Client: Which surface does the binder cover on this HIT domain-containing protein from Stentor coeruleus?

The target is: MSESNSPHIPKDGEDSIFDKIVKREIPSTVVYEDDLVMAFRDIAPKAPVHILLIPKNRDGLTRMSVAEEKHKAIFGHMLWASSEIARREGLAEGWRLVINDGPNGGQVVYHLHMHILGGEKLGDFNKL

The starting minibinder is: QTLAELRERVRRLAREAIRYLRERGQPEARTVEELLRKLEAAENDNQILEVRWRVAFQYPEMKKKLEQ

Backbone model:
Amino acid sequence: MSESNSPHIPKDGEDSIFDKIVKREIPSTVVYEDDLVMAFRDIAPKAPVHILLIPKNRDGLTRMSVAEEKHKAIFGHMLWASSEIARREGLAEGWRLVINDGPNGGQVVYHLHMHILGGEKLGDFNKL
Amino acid sequence: QTLAELRERVRRLAREAIRYLRERGQPEARTVEELLRKLEAAENDNQILEVRWRVAFQYPEMKKKLEQ
């Protein structure tokens, strides 16, 4: 209505759709989960493999730009987990890890997530 | 995209899903009708995206037709 291009940013204590997926209130196809992260298939995949990897505790991480020093550990874990997920998905020929930040980055859901894309030869960045 | 444009795209998806399910006698059409009402009441894109996710997840054949 009044904010045509302003995405909704969940407040502290307000669930994003990904928080609801973690709580199993919204269904998903889970491909990896541990104590810190959850990964599930994108509902509208852009590649044969398109997985979203999220922290289970959002900890204020609505987007990458709000990251603080305390978040270093979860980012390290997410980078490791992305590699393990890619291996399990058979992406030995290569894959791409993407974080969209903010409107210019194409971010739609404001819960920090990494896209794991693969299963085919991916296009150049100017074709994204 | 504007909130109105996102709502309209999701409305189209939901209506297509309802038509698909009704043609096949599937009772889940009523679930999508409830989601369509929730869509019309949505006040922000996060609420609209929740509806989109729920519609698309229930109908795998429709996932291929989704627009982001």

Consultant: It covers the target's N-terminal loop around H8, a helix carrying I17, K20 and I21, and nearby loops bearing I26, P27 and I43, mostly with its third helix. All structures and binding effects here are computed, not measured, and may be mistaken.

Client: Could you tell me whether D45Y, N46V and L66K tend to improve or spoil binding?

Consultant: They are predicted to spoil it. Y45 rests against target H8 but loses aspartate's hydrogen bond to that backbone. V46 shifts from H8 to target S16, and K66 leaves target A44. Any could be responsible.

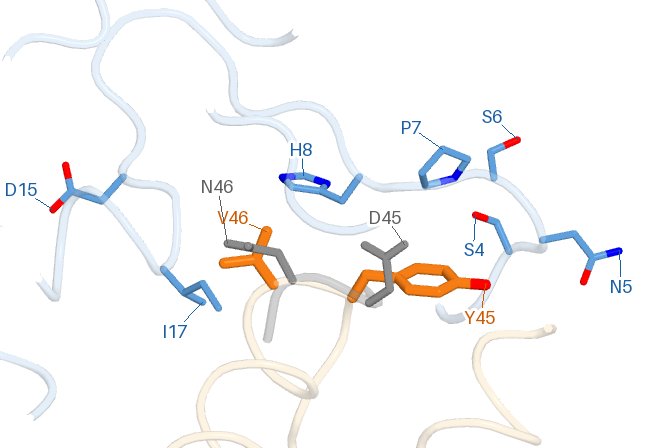
Binder substitutions N46V and D45Y near target P7, H8 and I17, with old side chains gray, new ones orange and target residues blue. The close-ups each come from a single predicted structure, whose polar contacts are dashed; a bond that most other predictions lack is treated as absent in the text.

Client: Should I prioritize L3G with L66G?

Consultant: No particular reason; predicted binding is about unchanged. Position 3 loses a backbone hydrogen bond to target S4, and position 66 loses target A44, so both contacts seem dispensable.

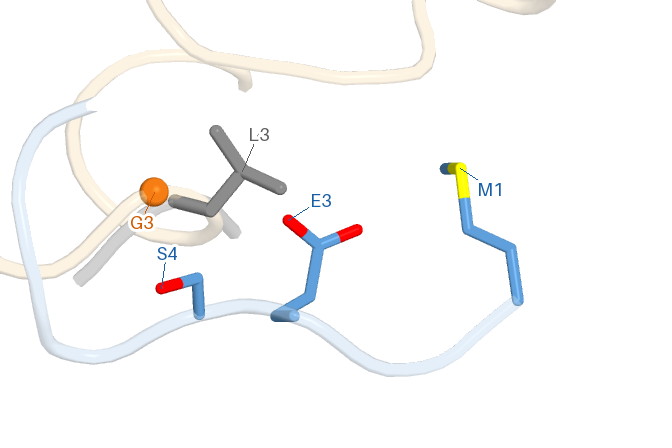
L3G near target M1, E3 and S4.

Client: Do D45N, L49F and E50L weaken binding?

Consultant: Yes, severely in the prediction, leaving no reliable binding arrangement. The original residues meet target H8, V108 and K20 respectively. Leucine cannot reproduce E50's salt bridge to K20, one possible cause.

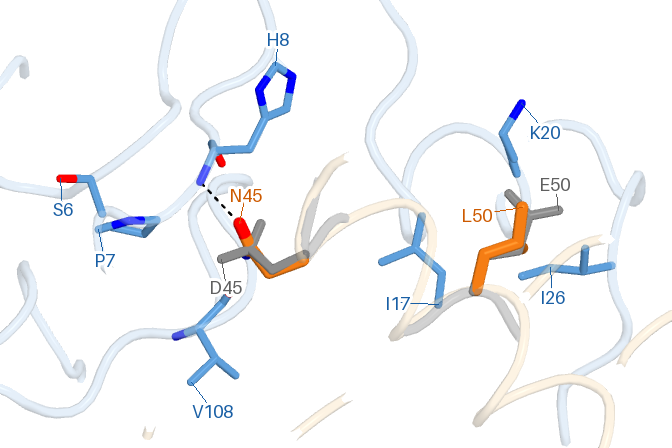
D45N and E50L near target H8, I17, K20 and I26.

Client: Do T31E, N44H and N46D tend to help or harm?

Consultant: They are predicted to help, and this becomes the current lead. Positions 44 and 46 still touch target H8, position 31 makes no lasting contact, and D46 lies near the similarly charged target E14. These contacts don't explain the gain.

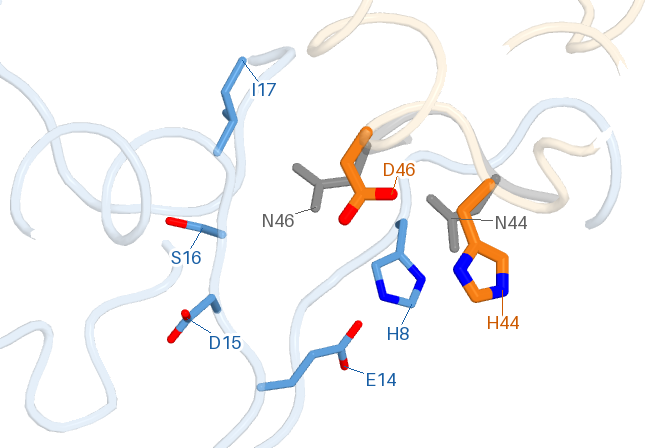
N46D and N44H near target H8, E14 and S16.

Client: Should I prioritize R54E with F57Q?

Consultant: No; predicted binding falls sharply. E54 loses arginine's hydrogen bond to the target E25 backbone and only grazes target I26. F57 covers target P27, S28 and I43, whereas Q57 keeps just P27, plausibly giving up useful nonpolar packing.

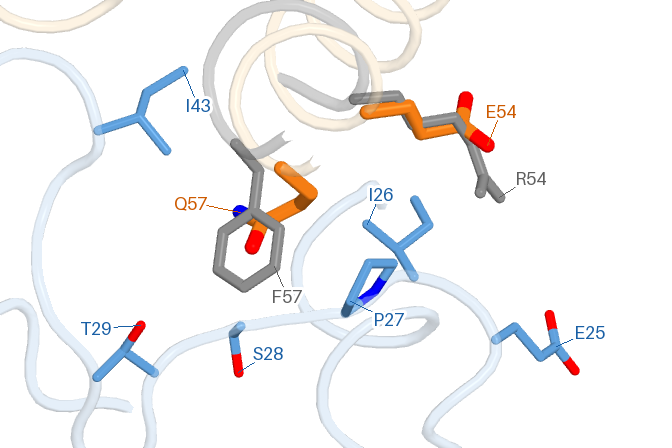
F57Q and R54E near target E25, I26, P27 and I43.

Client: Do H44N and P60R weaken binding?

Consultant: No, they are predicted to strengthen it, so both enter the current lead. The restored N44 still meets target H8. Unlike proline, R60 reaches the target, lying against I43 and hydrogen bonding to the D42 and I43 backbone. That may help, but this step doesn't isolate it.

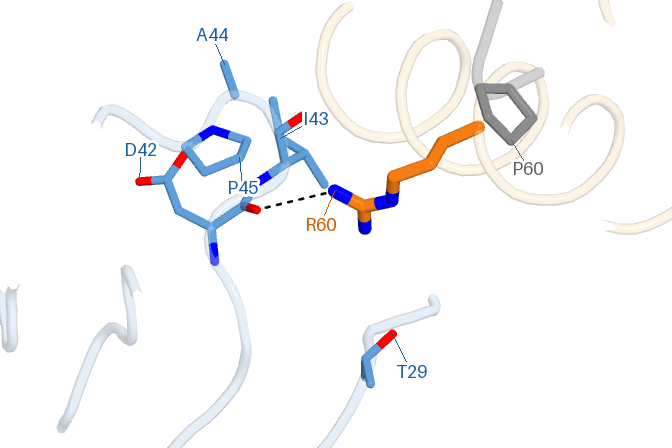
P60R near target D42, I43 and A44.

Client: Would A4I with E50W tend to improve or spoil binding?

Consultant: The pair is predicted to spoil it badly. W50 touches target K20 and I26 but cannot form the salt bridge, and it loses target I17. I4 trades a backbone hydrogen bond to target E3 for packing. The missing charge is a likely factor.

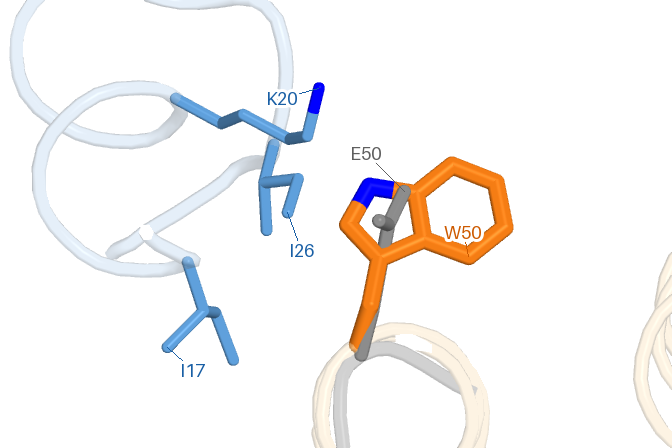
E50W near target I17, K20 and I26.

Client: Is L3N with N44F worth prioritizing?

Consultant: Not particularly; computed binding hardly moves. Position 3 lets go of target E3 and position 44 of target H8, suggesting neither contact is essential.

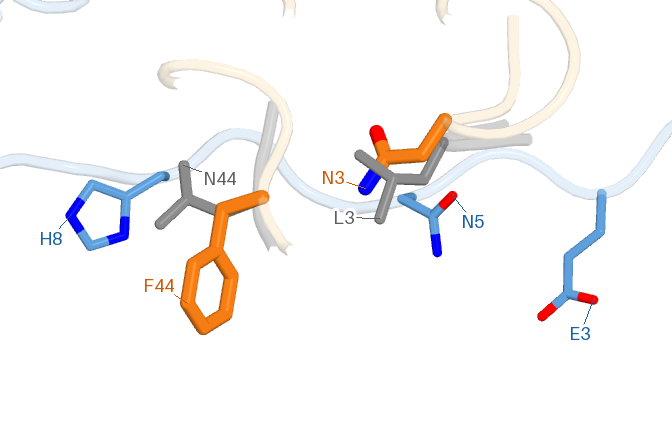
L3N and N44F near target E3, N5 and H8.

Client: Do L3A, D45N and E50W weaken binding?

Consultant: Yes, the predicted drop is large. A3 leaves target E3, N45 loses the hydrogen bond to target H8, and W50 again lacks the salt bridge. Since position 3 tolerates other changes, I suspect the two lost carboxylates.

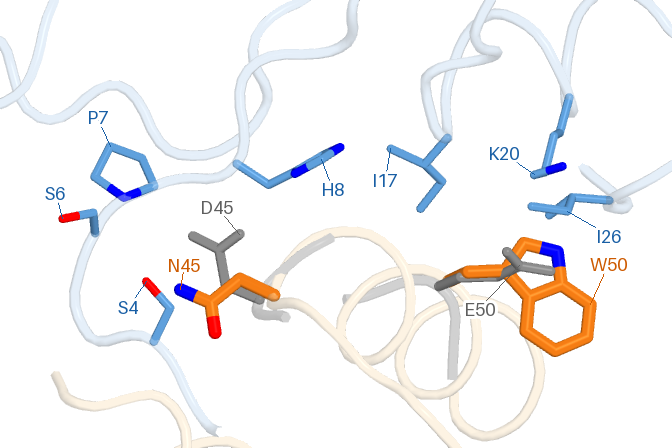
E50W and D45N near target P7, H8, K20 and I26.

Client: Do Q1R, A4V and W53P tend to help or harm?

Consultant: They are predicted to harm binding greatly, and no dependable complex emerges. Q1 and A4 normally hydrogen bond to the target's N-terminal loop. W53 nestles among target I21, I26, F40, I43 and L52 and hydrogen bonds to the P27 backbone. Proline cannot fill that space and disrupts helices, making it the likeliest cause.

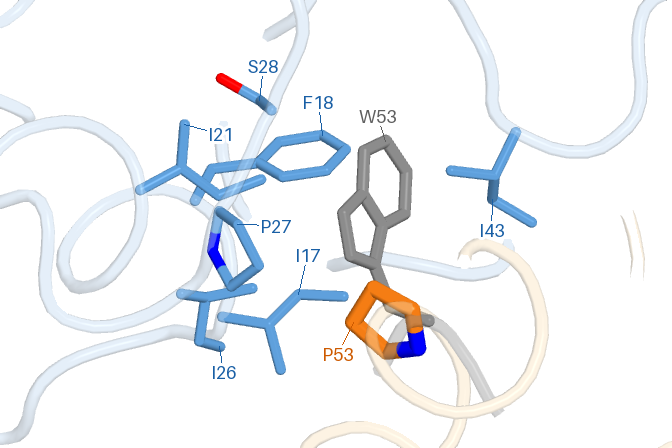
W53P, overlaid on the earlier design's pose, near target I21, I26, P27 and I43.

Client: Should I prioritize L49D, R60Y and E61T?

Consultant: No; expected binding falls steeply. Leucine's packing against target V108 gives way to a charge skimming a greasy patch, probably a poor match. Y60 loses arginine's backbone hydrogen bonds, and T61 loses a faint touch on target T29. Their separate costs are unknown.

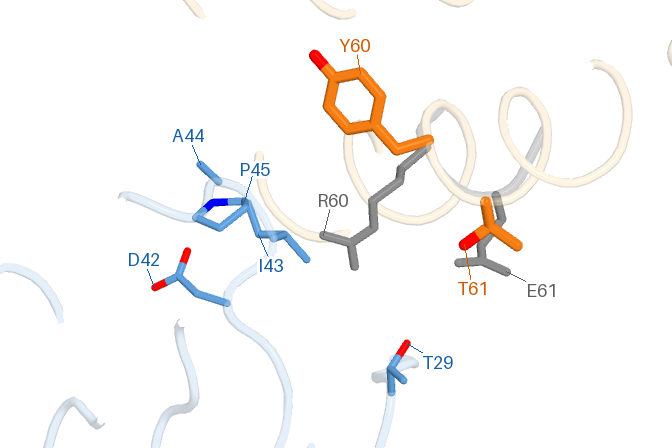
R60Y and E61T near target T29, D42 and I43.

Client: Does E31T weaken binding?

Consultant: No, predicted binding looks unaffected. Neither residue holds a contact from the second helix, so the earlier gain more likely comes from position 44 or 46. E31 stays.

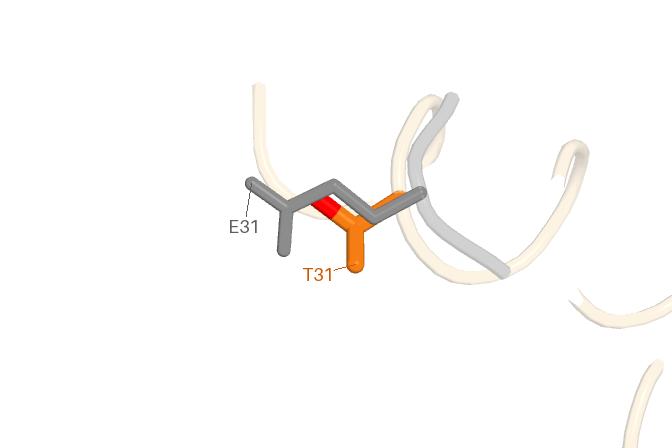
E31T, with no target residue close enough to draw.

Client: Would D46Y with F57Y tend to improve or spoil binding?

Consultant: The prediction is that they spoil it. Y46 adds target S16 to its H8 contact but gives up the negative charge, while Y57 loses target I43. Either change could matter.

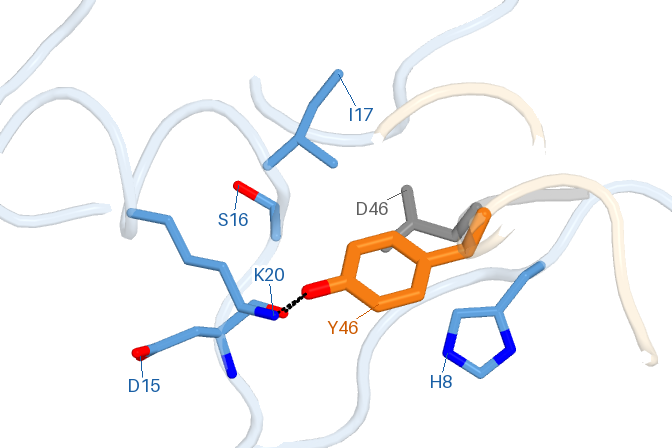
D46Y near target H8, S16 and I17.

Client: Should I prioritize D46E?

Consultant: Yes; predicted binding rises, and it joins the current lead. Glutamate keeps target H8, reaches S16 and I17, and hydrogen bonds to the I17 backbone. Its extra length apparently brings the carboxylate to the start of that helix, outweighing the nearby negative charge of target E14.

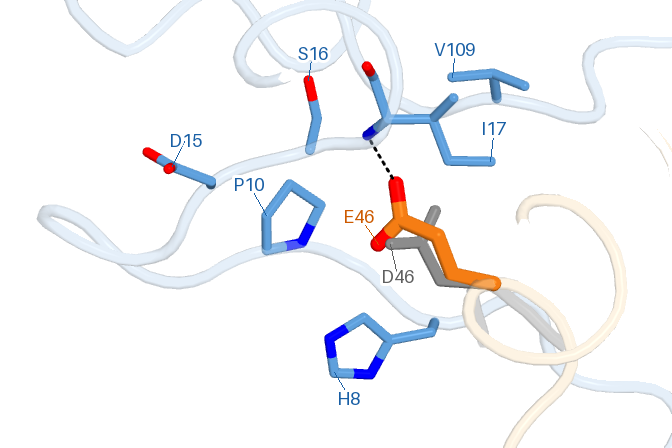
D46E near target H8, S16 and I17.

Client: Do A4L and F57I weaken binding?

Consultant: Yes, heavily in the prediction. L4 swaps the hydrogen bond to target E3 for packing. I57 keeps target P27 and I43 but loses S28. Phenylalanine's flat ring may fit best, though position 4 could contribute.

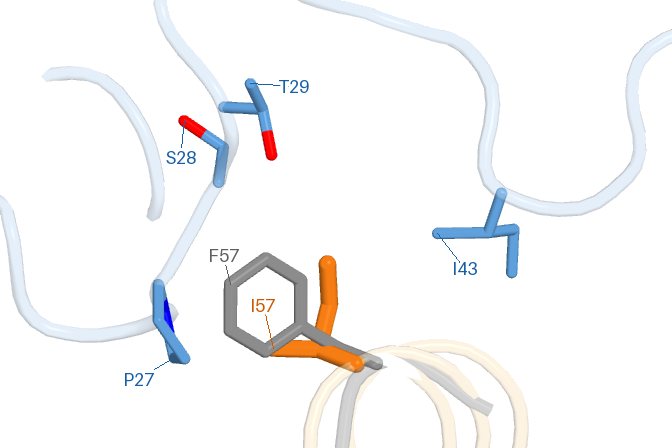
F57I near target P27, S28 and I43.

Client: Does N44S tend to help or harm?

Consultant: It is predicted to harm binding. Asparagine lies against target H8, which the shorter serine only brushes. Yet F44 loses that contact without an evident penalty, so contact alone doesn't explain this.

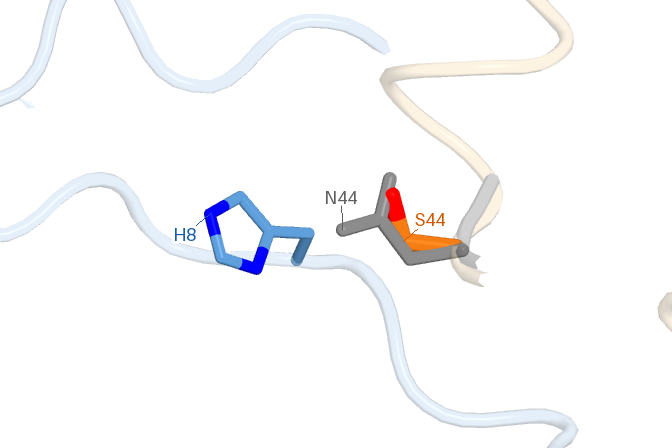
N44S beside target H8.

Client: Is E46Y with L49I worth prioritizing?

Consultant: No; computed binding falls a long way. Y46 exchanges the hydrogen bond to the target I17 backbone for bonds to target K20 and the D15 backbone. I49 keeps target V108 and adds I17. The added contacts don't explain the loss, though both Y46 designs fare poorly, hinting that a carboxylate suits this spot better.

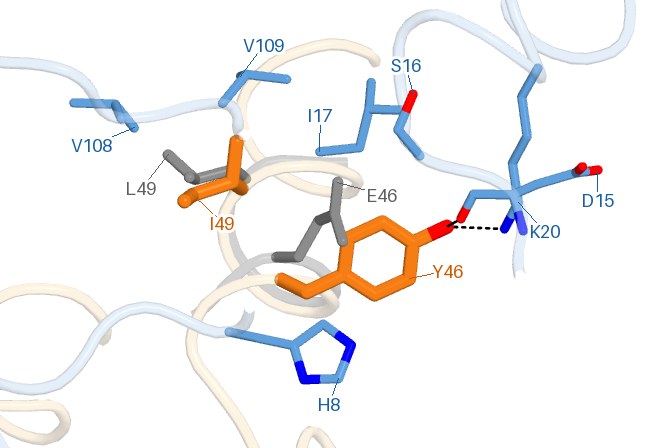
E46Y and L49I near target D15, I17, K20 and V108.

Client: Does R54I weaken binding?

Consultant: No, predicted binding holds about level. Isoleucine loses the hydrogen bond to target E25 but still packs against target I26. The packing, which E54 largely lacks, may matter more than the bond.

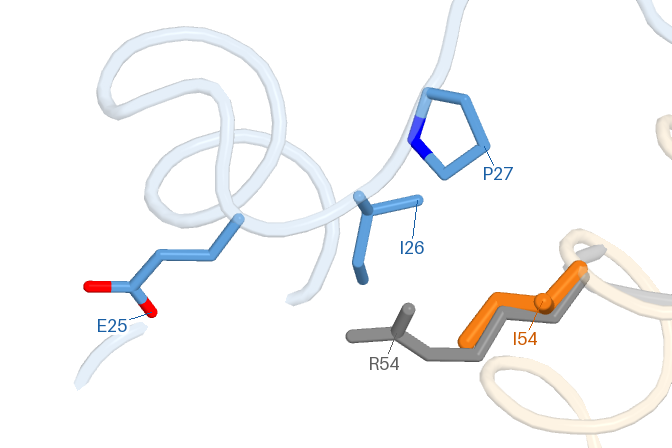
R54I near target E25, I26 and P27.

Client: Would R60K tend to improve or spoil binding?

Consultant: It seems to do neither in the prediction. In the current lead R60 only leans on target I43, and lysine loses even that. The earlier gain may therefore owe more to removing proline or restoring N44 than to arginine's contacts.

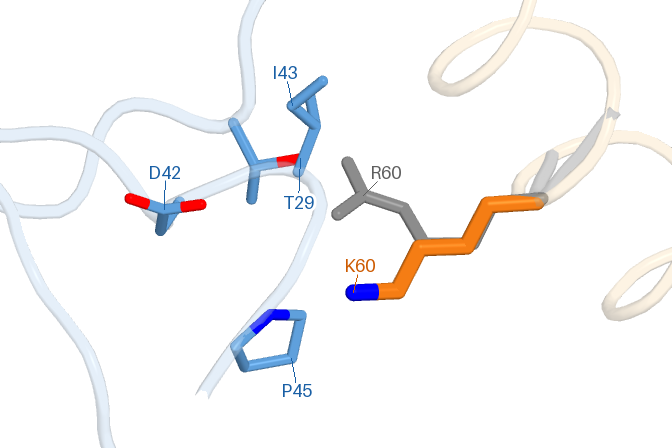
R60K near target D42, I43 and P45.

Client: Which design is best overall?

Consultant: The one from the D46E step, carrying T31E, N46E and P60R relative to the start. Its predicted binding is far better, and its interface is modelled with confidence.

Its sequence is: QTLAELRERVRRLAREAIRYLRERGQPEAREVEELLRKLEAAENDEQILEVRWRVAFQYREMKKKLEQ

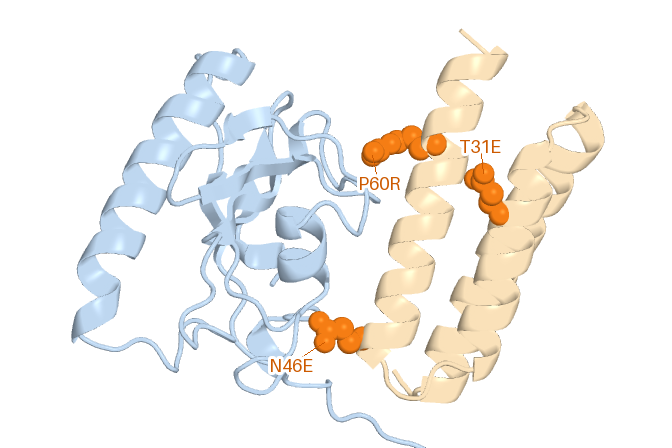
The whole final complex, with the target pale blue, the binder pale orange and side chains that differ from the start as orange spheres.

Client: What does this target want from a binder?

Consultant: The predictions favor a third helix with a nonpolar core: W53 among target I21, I26, F40, I43 and L52, F57 over target P27, S28 and I43, and L49 against target V108. Beside it they favor three carboxylates: D45 at the target H8 backbone, E46 at the target I17 backbone, and E50 paired with target K20. Of these, only position 46 is tested alone.

Binder position 54 accepts arginine or isoleucine against target I26, position 60 accepts arginine or lysine, and positions 3, 31 and 66 look tolerant. The predictions argue against serine at 44 and, less certainly, against proline at 53, a charge at 49, tyrosine at 46, replacing F57, or removing the acids at 45 and 50.